Nanobody design against a DUF1508 domain-containing protein from Amycolatopsis

This site on the Amycolatopsis DUF1508 domain-containing protein posed a problem of mixed chemistry. Nonpolar side chains lay among acidic and basic ones, across helix, strand and loop, and a nanobody had to cover the oily surface without stranding polar groups away from water. All structures and binding outcomes described here were computed, not measured.

Target sequence: MAAARFQIFRAESDRVLWRFLSANNRSIARSAEDFPDPGACMVSLKELIRVVDTASILTVRTGQGLWRWQLRAGSADLAVSGRQYQRRIRASDAGSAFQDLAGKVQDVADLRAVSFDRTGT

Starting nanobody sequence: QVQLQESGGGLVQPGGSLRLSCAASGSIRSFPFVGWYRQVPGKERELVATIMSDGDTFFADSARGRFTISRGNAKNTVYLQMNNLKPEDTAVYYCWSFYFKKGGDETWGQGTQVTVSS

Predicted complex (target, then binder):
Amino acid sequence: MAAARFQIFRAESDRVLWRFLSANNRSIARSAEDFPDPGACMVSLKELIRVVDTASILTVRTGQGLWRWQLRAGSADLAVSGRQYQRRIRASDAGSAFQDLAGKVQDVADLRAVSFDRTGT
Amino acid sequence: QVQLQESGGGLVQPGGSLRLSCAASGSIRSFPFVGWYRQVPGKERELVATIMSDGDTFFADSARGRFTISRGNAKNTVYLQMNNLKPEDTAVYYCWSFYFKKGGDETWGQGTQVTVSS
């Protein structure tokens, strides 16, 4: 059975991000920042996993009139939603669902590295 | 508790090669992410190369094309092959990994000195 999981991937210009995928490979969340290398990304992901259960979910209205959620620990945004939502409550609920799913990740063996720049652009 | 042990450092002439090893022991079941870092005294550690559990690799610009990283036959070992070494590669080289278990921590090796000098 496929499970929700983190992936580290390369974006354009060799920047690195993490994303959190659903069991059917839909993007639930991604890192709020990009990183110069996989090491920096892994450090940020470790911090995310350490705090995800207790971090705050904030909802933000986009310039397109939609909603997204952000996960914030202290003053740092660590994660953002992988999609936007028509209503604020849907974004809020999705953020809480991310916390529940990500809080169940127990092992780095669930990580993968995938380069989008090598496969699509 | 996971422990990392580096080996393979030494003195080498410019243009030479060295192979560094990082071996893990303890309660690790796999070696899912390994980074090699290096540090020159007075400077911050810098990433040299990484290898993920699926074999994907990354190299810093300073290492790309000269270094390769691989996993050994034993699942607890990673190698850094350094070719065409230059004086600016002189540093202490560390391997690094960590677990994503709740309460887990990052693990560093003790470091191995690489000196490139004529």
């Amino acid at each position: 059975m496929a499970a929700a999981r983190f992936q580290i991937f390369r974006a354009e210009s060799d920047r690195v991000l993490w994303r959190f995928l659903s069991a059917n490979n839909r993007s639930i969340a991604r890192s709020a920042e990009d990183f110069p290398d996989p090491g920096a990304c892994m450090v940020s992901l470790k911090e995310l996993i350490r705090v995800v259960d207790t971090a705050s979910i904030l909802t933000v209205r986009t310039g397109q009139g939609l909603w997204r959620w952000q996960l914030r620990a202290g003053s740092a945004d660590l994660a953002v939603s992988g999609r936007q939502y028509q209503r604020r409550i849907r974004a809020s609920d999705a953020g809480s669902a991310f916390q529940d799913l990500a809080g169940k990740v127990q092992d780095v063996a669930d990580l993968r590295a995938v380069s989008f720049d090598r496969t699509g652009t | 508790q996971v422990q990392l042990q580096e080996s393979g450092g030494g003195l080498v002439q410019p243009g030479g090669s060295l192979r560094l090893s990082c071996a893990a022991s303890g309660s690790i079941r796999s070696f899912p992410f390994v980074g090699w870092y290096r540090q020159v005294p007075g400077k911050e550690r810098e990433l040299v190369a990484t290898i993920m559990s699926d074999g994907d690799t990354f190299f810093a610009d300073s290492a790309r094309g000269r270094f390769t990283i691989s996993r050994g036959n034993a699942k607890n070992t990673v190698y850094l092959q350094m070719n065409n070494l230059k004086p600016e590669d002189t540093a202490v080289y560390y391997c690094w990994s960590f677990y994503f278990k709740k309460g887990g921590d990052e693990t560093w090796g003790q470091g191995t000195q690489v000196t490139v000098s004529s």

Numbering runs sequentially along each chain, not by an antibody scheme. In the starting model, the binder's Phe33 (CDR1), Phe58 (CDR2) and Trp96, Phe98 and Phe100 (CDR3) gathered along the target helix bearing Pro38, Met42 and Lys46. Each round was compared with the baseline, the best design up to that point.

The first round, F33L+D56W+F58E, reduced predicted binding. Binder Phe33 had rested on target Pro38 and Met42, Phe58 on Asp37 and Pro38, while Asp56 only grazed Arg10 and Ala113. The variant could not be placed reliably. Losing two aromatic rings and putting an acid near target Asp37 were plausible costs, but could not be separated.

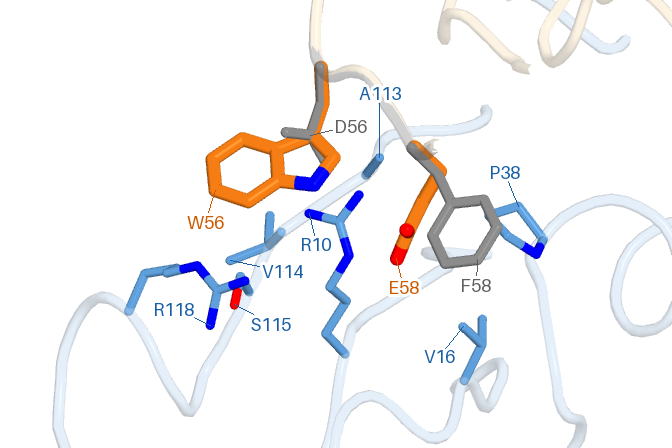
F58E and D56W overlaid on the earlier pose near target Arg10, Pro38 and Ala113, with old side chains gray, new ones orange and target residues blue. Throughout, dashed lines are the polar contacts of just the one model drawn; the text goes by what most predictions agree on, which may be fewer bonds.

T57E, in CDR2, was computed to be unfavorable. Thr57 had only brushed target Arg10. Although glutamate could in principle pair with that arginine, no dependable pose emerged, and the sparse original contact did not explain why.

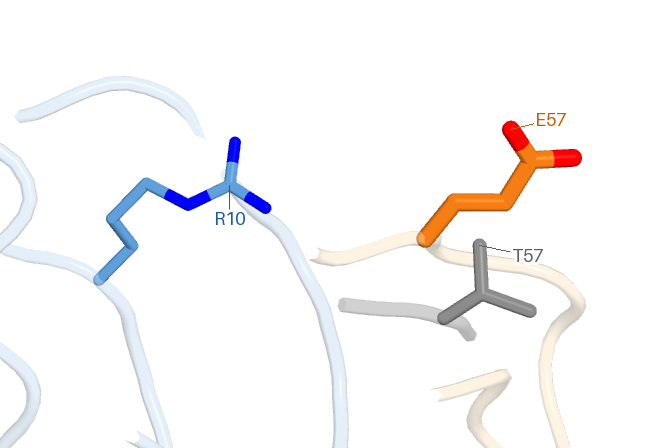
T57E beside target Arg10.

Predicted binding was also reduced by K102H. Lys102 in CDR3 had formed a salt bridge with target Asp53, and the variant's placement was uncertain. Histidine, shorter and mostly neutral, probably could not sustain that pairing.

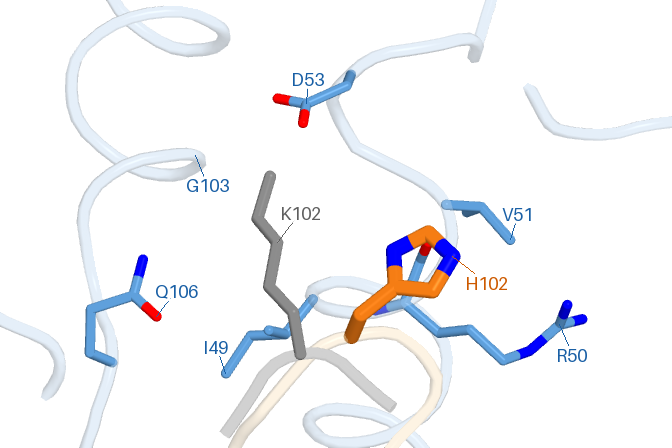
K102H overlaid on the earlier pose near target Ile49, Asp53 and Gln106.

F58W improved predicted binding and became the baseline. Tryptophan lay against target Asp37 and Pro38 just as phenylalanine had, while binder Trp96 lost contact with target Met42. With the partners at position 58 the same, the gain may have come from a broader ring covering the proline.

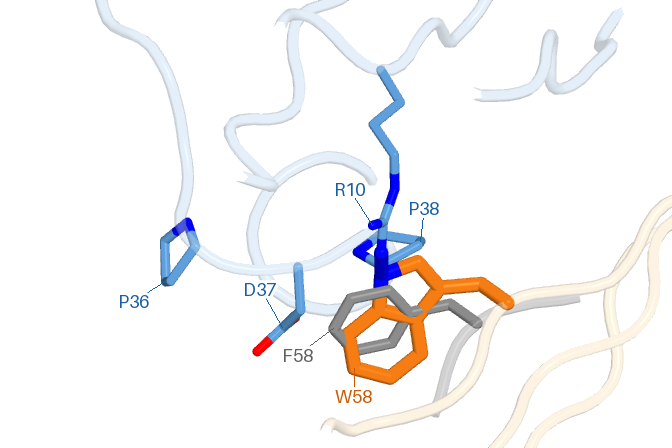
F58W with target Pro36, Asp37 and Pro38.

D56N+F98L was computed to be favorable, and both mutations were carried forward. In CDR2, Asp56 had skimmed target Ala113 to Ser115, whereas Asn56 packed against Ala113 and hydrogen-bonded to its backbone. Leu98 kept the phenylalanine's contacts with target Met42 and Lys46. Binder Asp54 also gained a hydrogen bond to the Ala113 backbone, and Phe33 reached target Gly39. An amide can donate to a backbone carbonyl as a carboxylate cannot, though this round could not apportion the credit.

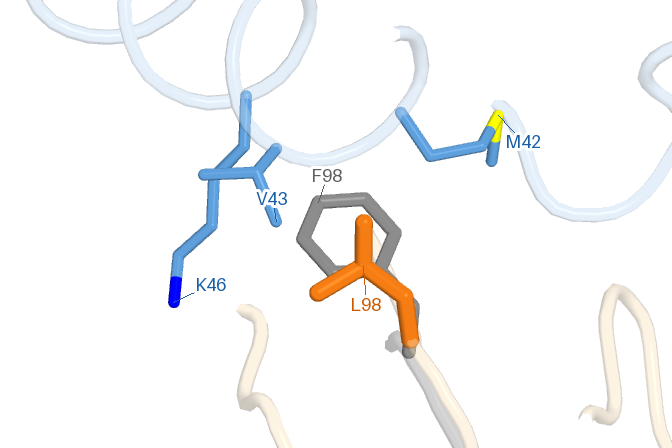
F98L with target Met42, Val43 and Lys46.

With F100L, predicted binding improved again, giving a new baseline. Phe100 had contacted target Met42, Lys46, Val108 and Leu111. Leucine gave up Leu111 but engaged Leu45 and Ile49, while binder Pro32 lost target Ala109. A branched side chain seemingly fitted this largely aliphatic hollow better than a flat ring.

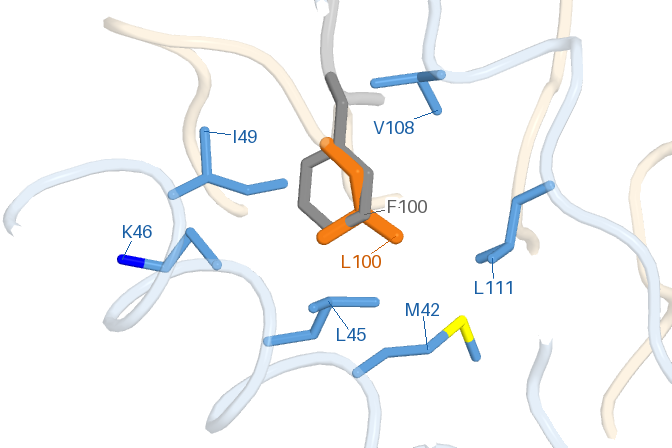
F100L among target Met42, Leu45, Lys46, Ile49, Val108 and Leu111.

K101R left predicted binding essentially unchanged and was not kept. In this comparison, Lys101 of CDR3 lightly touched target Ile49 and Gln106, and arginine lay against Asp107. Exchanging one long cation for another apparently mattered little.

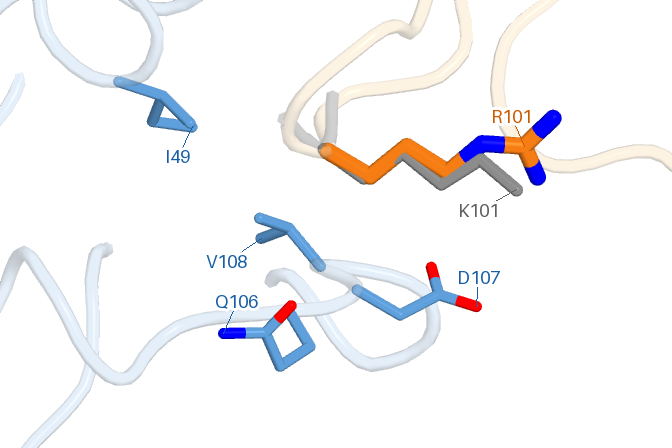
K101R near target Gln106 and Asp107.

M52F, in CDR2, was computed to be favorable and joined the baseline. Methionine had contacted target Ile8, Leu111, Ala113 and Phe116; phenylalanine traded Leu111 for Pro38. Framework Leu47 of the binder also reached Pro38, although Asn56 no longer packed against Ala113. The rigid ring probably spanned the nonpolar space between the target's strands and helix more fully.

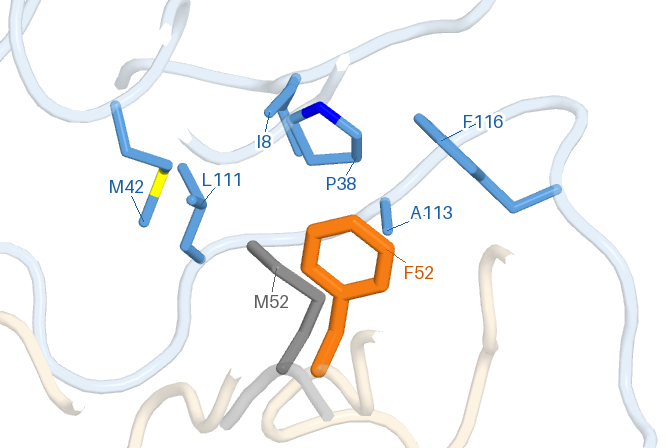
M52F among target Ile8, Pro38, Leu111, Ala113 and Phe116.

Predicted binding fell with R29S+D54N+K101R. Position 29 in CDR1 had no persistent target contact as either residue. Asn54 lost the aspartate's hydrogen bond to the target Ala113 backbone, position 101 loosened from target Asp107, and binder Leu47 left Pro38. Since K101R alone had been neutral, D54N was the likeliest cause, but it was never isolated.

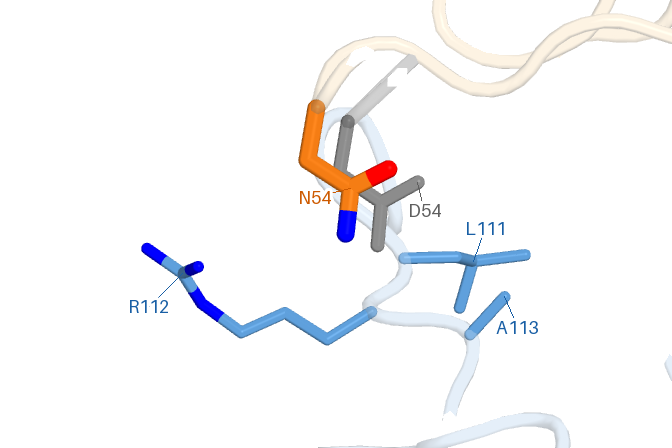
D54N beside target Leu111, Arg112 and Ala113.

R29L+G104S+E106D produced no clear change in predicted binding, so the baseline stood. Position 29 again stayed clear of the target. In CDR3, Ser104 hydrogen-bonded to target Lys46, which glycine had merely approached, and Asp106, like the glutamate, only grazed that lysine. Binder Pro32, Tyr99 and Lys102 gained contacts with target Ala109, Lys46 and Ile49, respectively. These additions brought no net benefit, perhaps because exposed hydrogen bonds largely replace bonds to water.

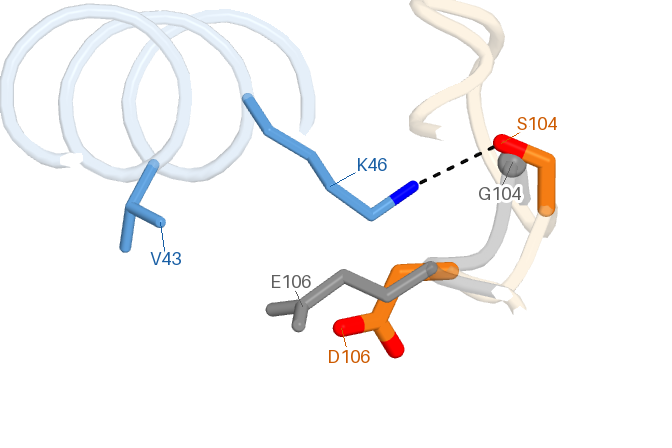
G104S and E106D near target Val43 and Lys46.

F33L+F52V was computed to be strongly unfavorable. Leu33 kept target Met42 but lost Pro38, and Val52 kept Ala113 and Phe116 but lost Ile8 and Pro38. Binder Leu47 left Pro38 too, while Pro32 gained target Leu111. Target Asp14 now paired with binder Arg64 but sat close to the like charge of binder Asp61. Shrinking both side chains probably left Pro38 poorly covered.

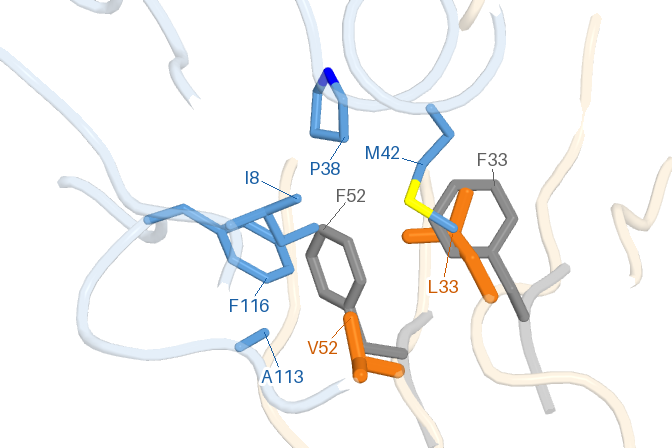
F52V and F33L around target Ile8, Pro38, Met42, Ala113 and Phe116.

Reverting to aspartate with N56D sharply reduced predicted binding. The hydrogen bond to the target Ala113 backbone disappeared, and the nanobody adopted another pose, with Asp56 against target Val108 and salt-bridged to Lys46. This single mutation supported the inference that the neutral amide helped hold the baseline arrangement.

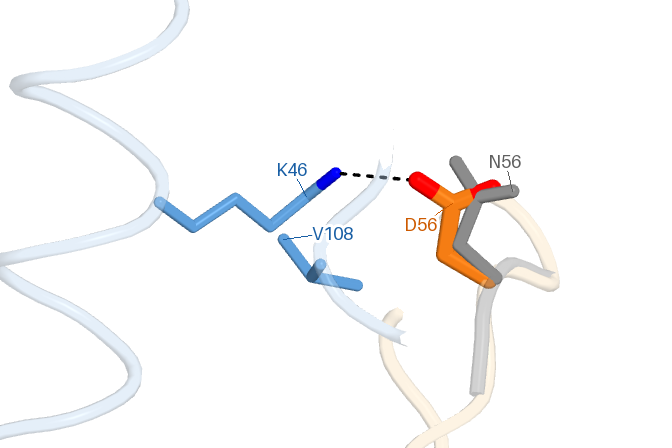
N56D near target Lys46 and Val108, with the old binder overlaid on the new pose.

F33W+T57S+L98E also brought a large reduction in predicted binding. Trp33 added target Ile8 and Leu111 to the phenylalanine's partners, but binder Phe52 lost Ile8, suggesting competition for space. Ser57 lacked the backbone hydrogen bond that Thr57 had by now formed with target Asp117. Glu98 gained a salt bridge to target Lys46 but abandoned Met42. Elsewhere, binder Leu100 gained target Leu111 and Trp96 lost Gly39. Any of the three mutations could have been responsible.

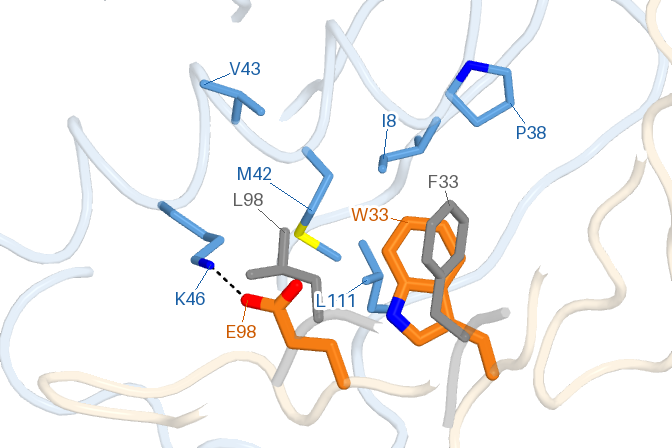
F33W and L98E near target Ile8, Pro38, Met42, Lys46 and Leu111.

P32N+K101R+E106D improved predicted binding, and all three entered the baseline. In CDR1, Pro32 had hardly touched target Ala109, whereas Asn32 hydrogen-bonded to the Val108 backbone and packed against Leu111. Arg101 lay on target Asp107, as lysine had, and Asp106 turned a glancing contact with target Lys46 into a salt bridge. Binder Phe33, Thr50 and Tyr99 gained target Gly39, Pro38 and Asp107, respectively, while Ser53 lost a hydrogen bond to Leu111 and Trp96 left Gly39. Asn32 supplied a donor that proline lacks, an attractive explanation, but it was not tested alone.

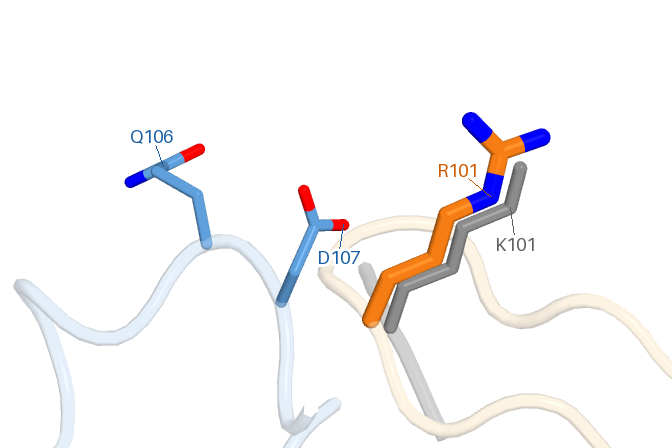
K101R beside target Gln106 and Asp107.

The charge reversal D106R was computed to be very unfavorable. The salt bridge to target Lys46 vanished, and in a different pose arginine paired with target Glu33 and Asp34. Repulsion from Lys46 plausibly disfavored the baseline orientation.

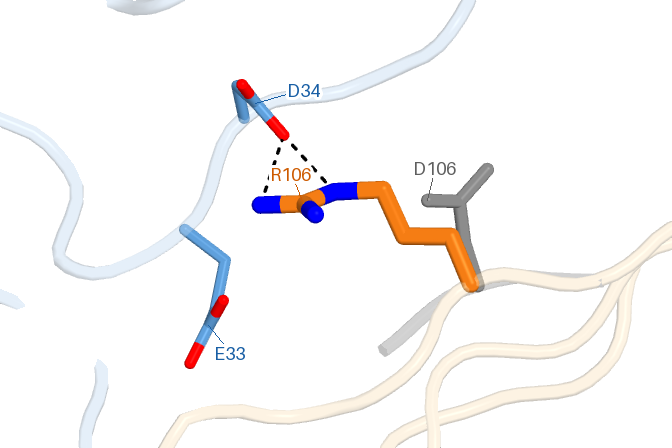
D106R with target Glu33 and Asp34, with the old binder overlaid on the new pose.

Predicted binding was about the same after L98V, which was not adopted. Valine retained target Met42 but lost Lys46, and binder Trp96 regained Met42. The neighboring ring may have compensated for the smaller side chain.

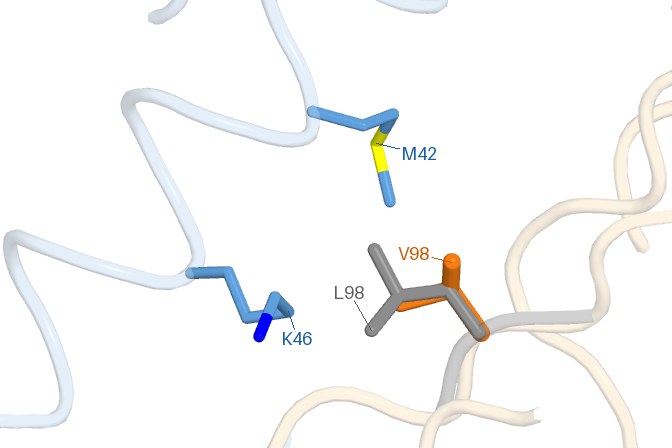
L98V near target Met42 and Lys46.

W58R greatly reduced predicted binding. Trp58 had covered target Asp37, Pro38 and Phe116, and with arginine the model found no reliable placement. The possibility of an ion pair with Asp37 apparently did not make up for the lost aromatic surface.

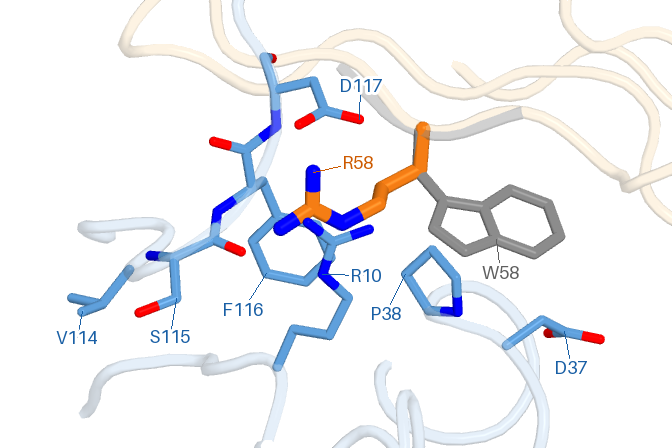
W58R overlaid on the earlier pose near target Arg10, Asp37, Pro38 and Phe116.

Y99R, in CDR3, left predicted binding effectively unchanged and was set aside. Tyrosine had packed against target Asp107 and Ala109, while arginine formed a salt bridge with Asp107. The two interactions seemed to be of similar worth.

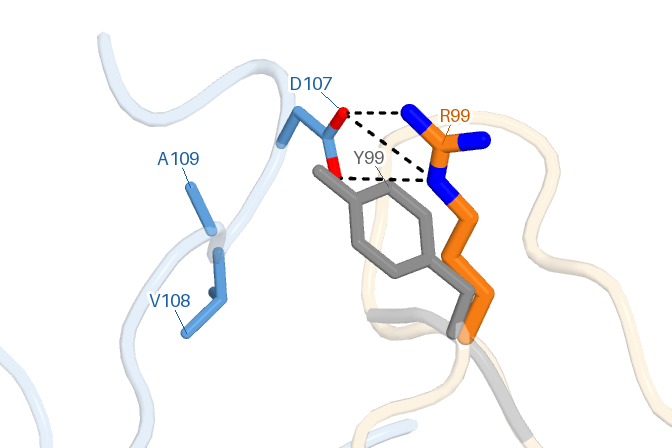
Y99R beside target Asp107, Val108 and Ala109.

The best design therefore carried P32N+M52F+D56N+F58W+F98L+F100L+K101R+E106D. Its predicted binding was greatly improved over the start, and its interface was modelled with confidence.

Final nanobody sequence: QVQLQESGGGLVQPGGSLRLSCAASGSIRSFNFVGWYRQVPGKERELVATIFSDGNTWFADSARGRFTISRGNAKNTVYLQMNNLKPEDTAVYYCWSLYLRKGGDDTWGQGTQVTVSS

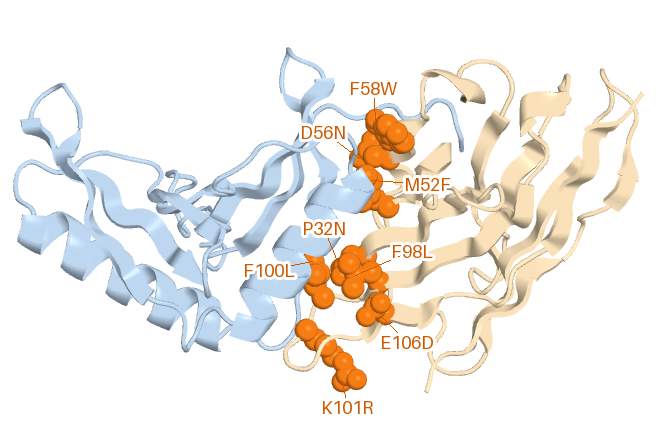
The final complex, with the target pale blue, the binder pale orange and side chains that differ from the start shown as orange spheres.

Overall, the predictions favored aromatic cover around target Pro38, supplied by binder Phe33, Phe52 and Trp58, with the latter two also reaching target Phe116. Farther along the helix, they favored leucine at binder position 100, against target Met42, Leu45, Ile49 and Val108, and accepted leucine or valine at 98. The target's exposed backbone was well served by binder Asn56 and Asp54 at Ala113, Thr57 at Asp117 and Asn32 at Val108, with the clearest evidence for Asn56. At the edges, the predictions favored binder Lys102 opposite target Asp53 and an acid at binder 106 opposite target Lys46, while positions 99 and 101 tolerated alternatives.

The predictions argued against a charged residue at binder position 58, an acid at 56 or 57, histidine at 102, arginine at 106, and shrinking 33 and 52 together. A new salt bridge was no assurance of better predicted binding, particularly when it came at the cost of nonpolar packing or the established pose.